Nanobody variants against hydroxymethylglutaryl-CoA reductase

The target is hydroxymethylglutaryl-CoA reductase from Desulfurococcaceae: MSVPAIILRRLYVKKSLKNNETGFQFSLKNVLADASLSKPLEITIDDKPVPLDKITLESDSKTILNKDISDTNPVDFALNTLVTIRIEGIRLEPGEHKIVISAVSKEYGPIKFDIKDVVS

The starting binder is a nanobody, numbered sequentially along its chain: QVQLVESGGGLVQPGGSLRLSCAASGFNIRNYVMTWVRQAPGKGPEWIAVIFPREPDLRTDSTKGRFTISRDNAKNTLYLQMTSLKPEDTALYYCAKFGNRGEPTMYRGPGTQVTVSS

All structures and binding outcomes here are computational predictions, and none has been measured.

Is binding predicted to get worse or better with D to P at position 57 of the binder? Most likely neither. This CDR2 residue makes no lasting contact with the target as either aspartate or proline. The starting design remains the reference, the best design so far, on which each variant is built and against which it is judged.

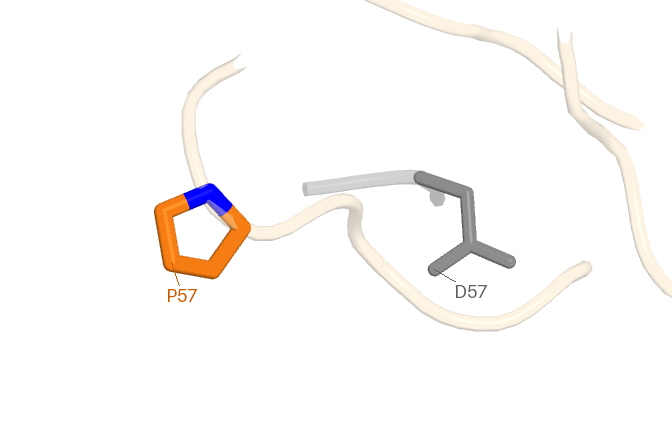
D to P at position 57, with the old binder laid onto the new pose, the old side chain gray and the new one orange; target residues, blue in close-ups, are too distant to appear. The close-ups each come from a single predicted structure, whose polar contacts are dashed; a bond that most other predictions lack is treated as absent in the text.

Does R to S at position 101 affect how the binder binds? It seems to: predicted binding weakens. In CDR3, R101 rests against target D34, hydrogen-bonds to the backbone of target A35 and forms a salt bridge with target D76. The variant cannot be placed reliably on the target, so its contacts are unknown, but a short, uncharged serine probably cannot replace those interactions. R101 stays.

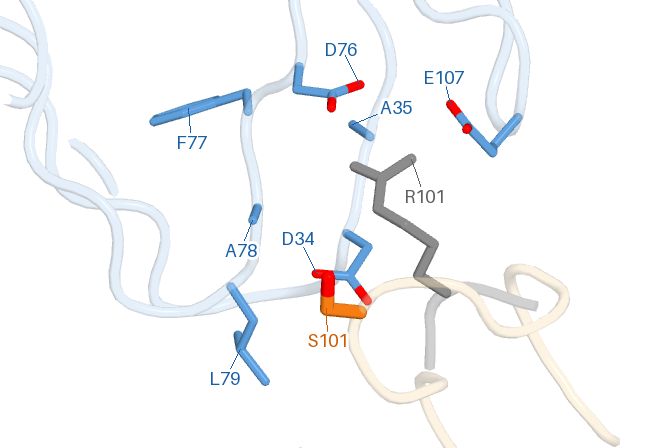
R to S at position 101, laid onto the earlier design's pose, with target residues including D34, A35 and D76.

True or false: F to Y at position 52 would favor binding. False; binding is predicted to be about the same. F52 in CDR2 lies against target R10, V31 and L32. Tyrosine keeps the first two, loses L32 and adds a hydrogen bond to the backbone of target I7. The gain and loss may cancel, and the reference keeps F52.

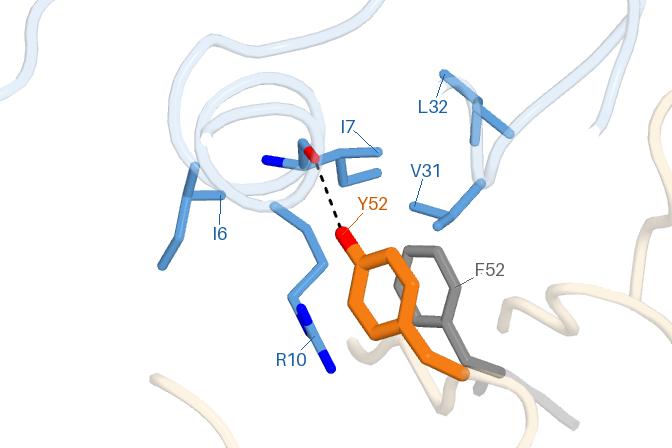
F to Y at position 52, with target I6, I7, R10, V31 and L32.

Should we expect worse or better binding with N to R at position 100? Better, most likely. Both side chains at this CDR3 position only graze target D34, so the contacts do not explain the gain. One possibility is that arginine's positive charge is attracted to the aspartate even without close contact. R100 joins the reference.

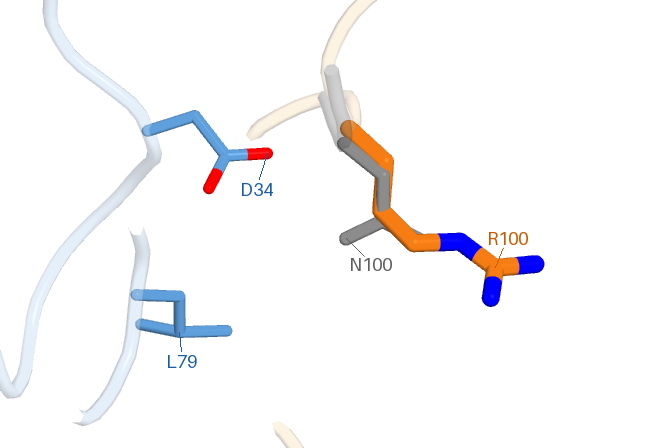
N to R at position 100, with target D34 and L79.

With R100 in place, does D to P at position 57 affect predicted binding? It doesn't appear to. The aspartate has no steady partner on the target, and the proline merely brushes target R10, apparently too lightly to matter. The reference is unchanged.

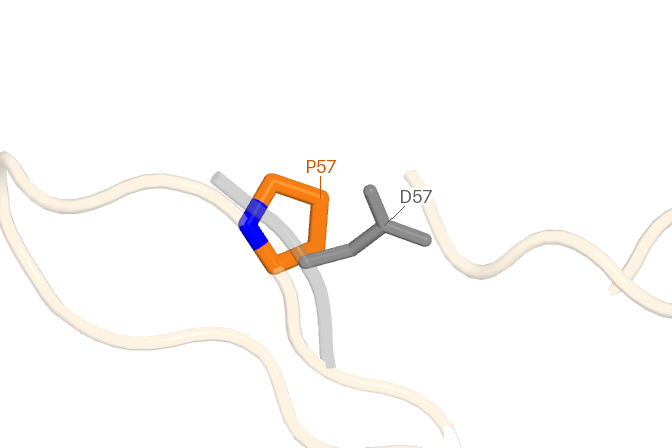
D to P at position 57, with no target residue near enough to draw.

True or false: D to P at position 57 together with T to P at position 105 would favor binding. True, by prediction. In CDR3, T105 touches target Y108, whereas P105 fits against both target E107 and Y108 and hydrogen-bonds to Y108 through its backbone. In CDR2, where D57 has no stable contact, the backbones of P57 and P56 now bond to target R10, and binder L58 settles against target I6 and I7. Binder F98 loses target L32, and binder R101 loses its bond to target A35.

Proline restricts the backbone and may hold these loops in suitable shapes. Since the substitution at 57 does little alone, the one at 105 seems needed, though it may work only in partnership. Both are carried forward.

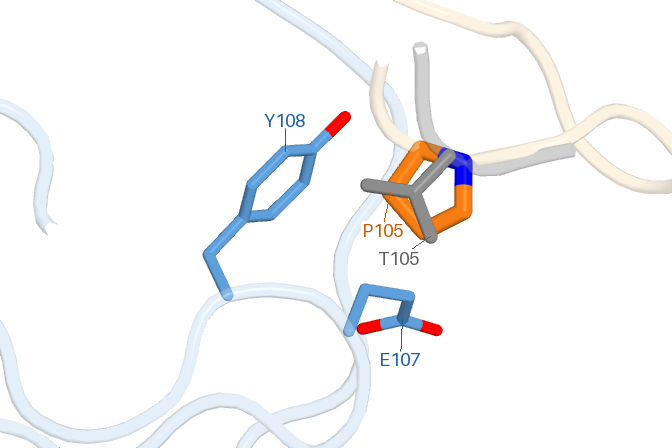
T to P at position 105, with target E107 and Y108.

Does computed binding get worse or better with N to A at position 28? Most likely neither. This CDR1 position holds no steady contact with the target before or after, so removing the amide probably takes nothing from the interface. The reference keeps N28.

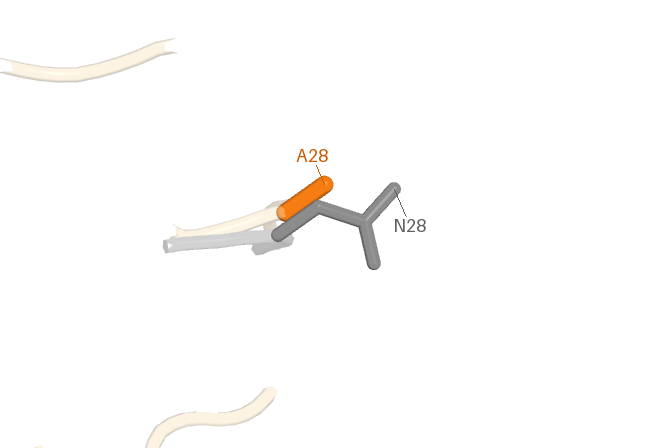
N to A at position 28, with no target residue close enough to show.

Does R to N at position 100 affect binding in the current reference? It seems to: predicted binding weakens. R100 now leans on target L79, while asparagine misses that residue and only skims target D34. The long hydrocarbon stretch of arginine plausibly suits a leucine better than a short polar amide does. R100 stays.

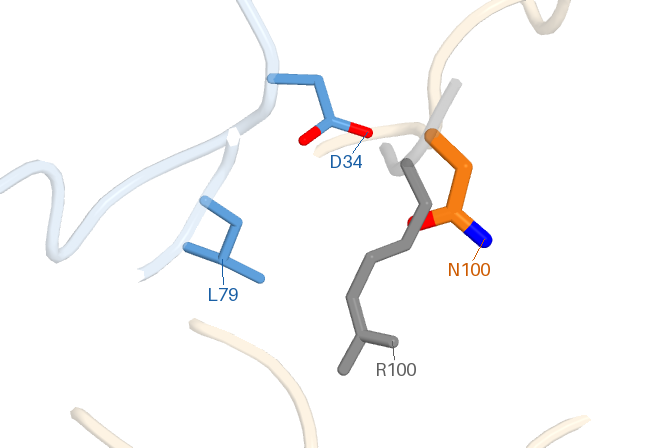
R to N at position 100, beside target D34 and L79.

True or false: relative to the reference, R to S at position 100 would favor binding. False; it is predicted to disfavor binding. Serine also gives up target L79 and hardly reaches target D34. Elsewhere, binder F98 regains target L32, but binder P57 loses its backbone bond to target R10. Two short, neutral residues now trail arginine, suggesting that reach, charge or both matter here. Serine is not kept.

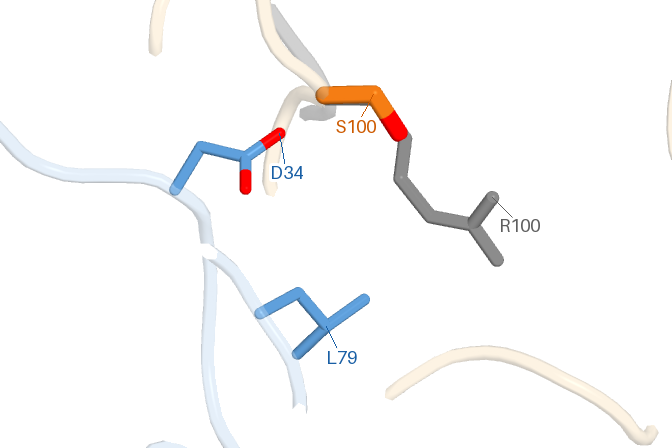
R to S at position 100, with target D34 and L79.

Is binding expected to get worse or better with V to A at position 33? Better, most likely. This CDR1 residue touches target L32 in either form, and the new contacts arise in CDR3. There F98 meets target L32, and the backbone of G99 hydrogen-bonds to target Y108 and to the backbone of target D34. The smaller side chain may leave room for CDR3 to sit more snugly. A33 enters the reference.

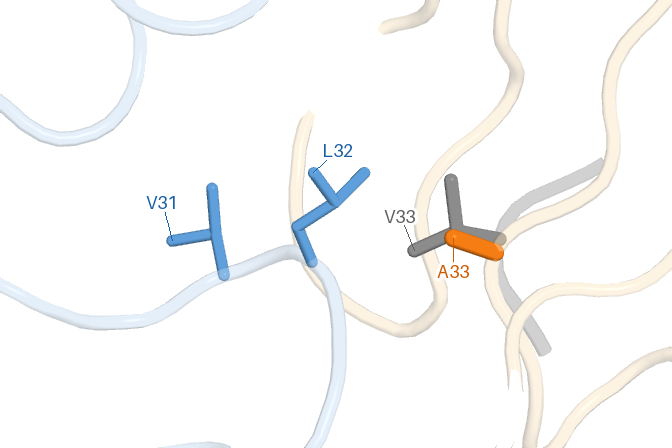
V to A at position 33, with target V31 and L32.

With A33 in place, does R to S at position 100 affect binding? It seems to: modelled binding weakens. Here R100 lies against target D34 and L79 and forms a salt bridge with D34, while serine retains only a glancing touch on D34. Binder Y32 picks up target L79, but binder F52 and E55 lose target L32 and V31, respectively. Length and positive charge again look useful, and R100 remains.

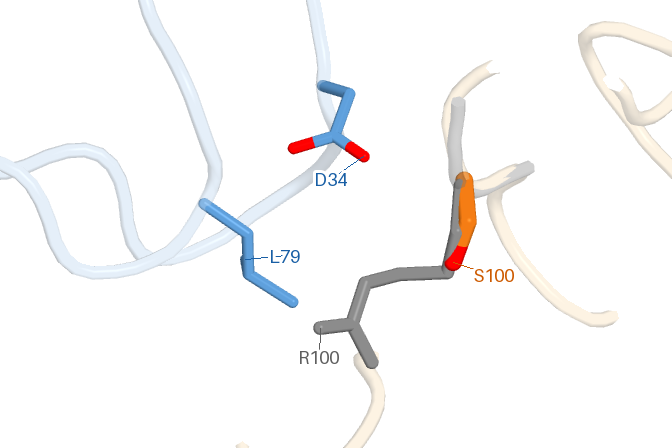
R to S at position 100, shown next to target D34 and L79.

True or false: P to F at position 105 would favor binding. False; it is predicted to disfavor binding strongly. Phenylalanine still touches target Y108, but lacks proline's backbone bond to it and its contact with target E107. The losses spread along CDR3: F98 parts from target Y108, and G99 loses its bonds to target D34 and Y108. A bulky ring without proline's backbone constraint probably unsettles the loop. The reference keeps P105.

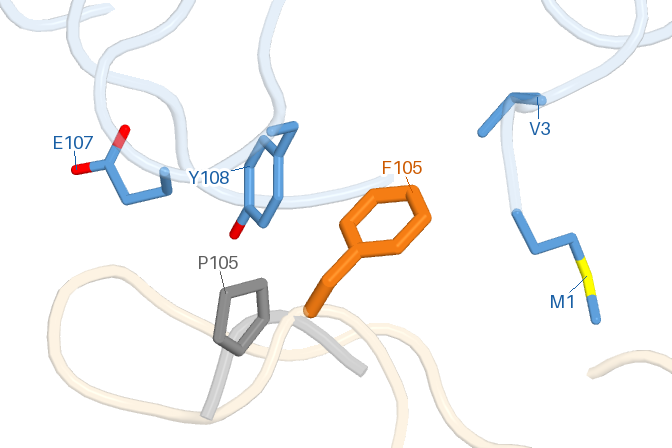
P to F at position 105, with target M1, V3, E107 and Y108.

Does predicted binding get worse or better with R to Y at position 101? Better, most likely. In the reference, R101 has a salt bridge with target D76, a hydrogen bond to target S36 and a bond from its own backbone to target D34. Tyrosine keeps only the last of these, but lies across target D34, A35, D76 and A78 and hydrogen-bonds to the target backbone at A35, F77 and A78.

Next door, binder R100 loses its salt bridge with target D34. A broad ring tipped with a hydroxyl appears to fit this patch well enough to outweigh the lost charge pairing. Y101 is carried forward.

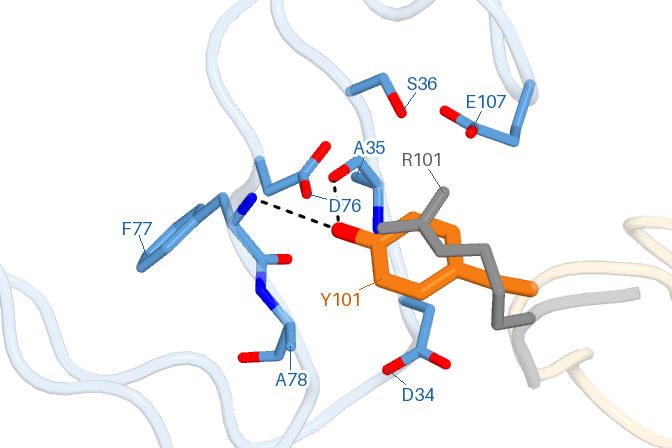
R to Y at position 101, with target residues including D34, A35, S36, D76, F77 and A78.

Does R to Y at position 59 affect how the binder holds the target? It seems to: predicted binding weakens. Either residue at this CDR2 position scarcely meets target I6, but its neighbors lose contacts: E55 with target V31, P57 with target R10, and L58 with target I6. Disturbing CDR2 may cost more than is gained elsewhere, where binder Y32 reaches target L79, binder M106 reaches target M1, and binder R100 recovers its salt bridge. R59 stays.

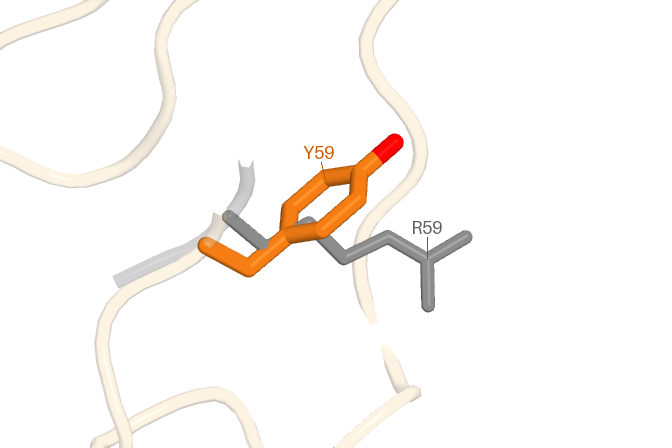
R to Y at position 59, with no target residue within drawing range.

True or false: R to H at position 54 would favor binding. False; computed binding is essentially unaffected. Arginine and histidine at this CDR2 position both just graze target N80, so there seems little to gain or lose. The reference retains R54.

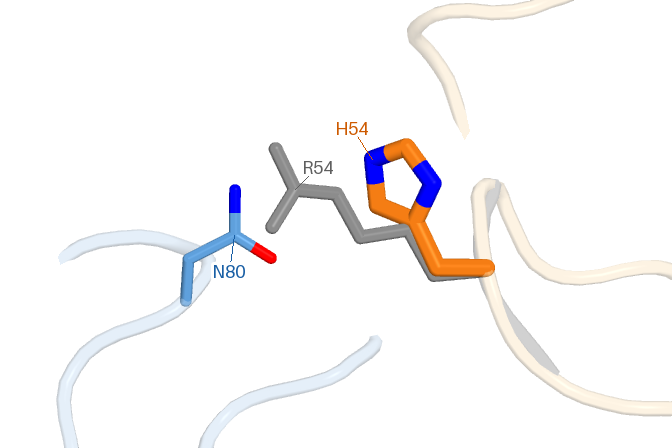
R to H at position 54, with target N80.

Should we expect worse or better binding with F to L at position 98? Worse, most likely. F98 in CDR3 spans target L32, A33 and Y108. Leucine keeps the first two but loses Y108, and a new contact between binder M106 and target M1 does not make up the difference. Both side chains are hydrophobic, so the ring's size and flat shape probably matter. F98 stays.

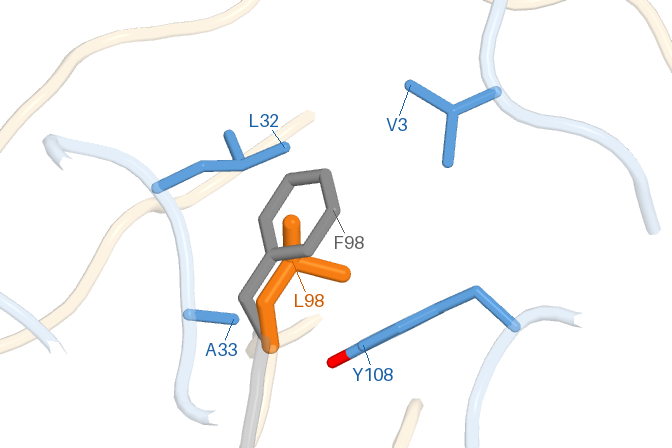
F to L at position 98, with target V3, L32, A33 and Y108.

Does F to P at position 52 together with G to H at position 99 affect binding? It seems to: predicted binding weakens greatly. F52 covers target I7, R10, V31 and L32, whereas proline reaches only V31. H99 keeps glycine's backbone bonds to target D34 and Y108, adds further hydrogen bonds to both, and presses against them and target E107.

Elsewhere, binder P53 and R54 gain contacts with target L79 and N80, respectively, and binder R100 pairs with target D34 again. Binder P57, L58 and F98, however, lose their respective contacts with target R10, I6 and Y108. Removing the ring may leave a gap, or histidine may crowd CDR3, but neither substitution is tested alone, so neither can take the blame. Both are set aside.

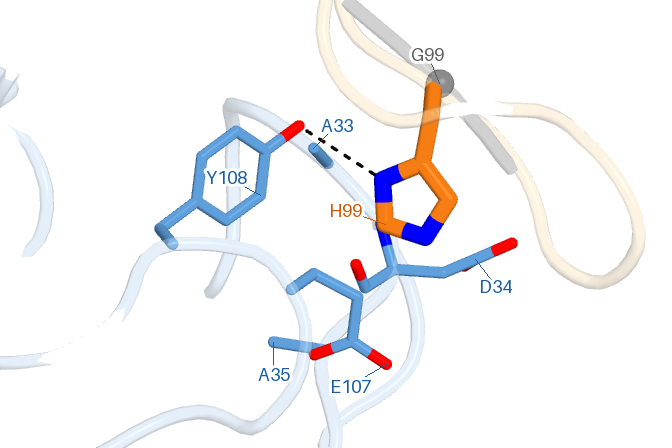
G to H at position 99, with target A33, D34, A35, E107 and Y108.

The best design overall carries V to A at position 33, D to P at position 57, N to R at position 100, R to Y at position 101 and T to P at position 105. It is predicted to bind far better than the start, and its interface is modelled with confidence.

Its sequence is: QVQLVESGGGLVQPGGSLRLSCAASGFNIRNYAMTWVRQAPGKGPEWIAVIFPREPPLRTDSTKGRFTISRDNAKNTLYLQMTSLKPEDTALYYCAKFGRYGEPPMYRGPGTQVTVSS

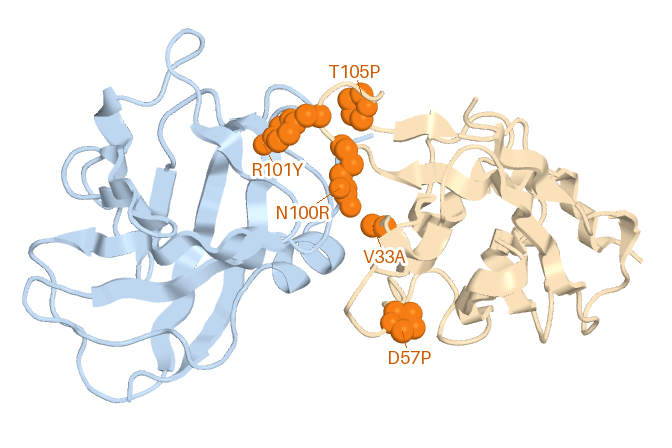
The whole final complex, with the target pale blue, the binder pale orange and the side chains that differ from the start as orange spheres.

Against this target, the predictions favor a CDR3 fitted closely to target residues 32 to 35, 76 to 79, E107 and Y108. That means an aromatic ring at binder position 98, a long, positive arginine at 100, a tyrosine at 101 that both packs and hydrogen-bonds, and a compact proline at 105. The backbone of binder G99 adds hydrogen bonds, which appear once position 33 holds a small alanine.

On the other side of the interface, the favored design covers the target's helical residues I6, I7 and R10 with the largely hydrophobic binder residues W47, V50, F52 and L58, while the backbones of binder P56 and P57 bond to target R10. Position 52 accepts either phenylalanine or tyrosine. The framework residue W47 also contacts the target's first four residues, though no variant tests its importance.

The predictions disfavor short polar side chains at binder positions 100 and 101, leucine at 98 and tyrosine at 59, and most strongly phenylalanine at 105 or proline at 52 paired with histidine at 99. They tend to favor side chains that fit their own patch of the target while leaving the rest of the loop in place.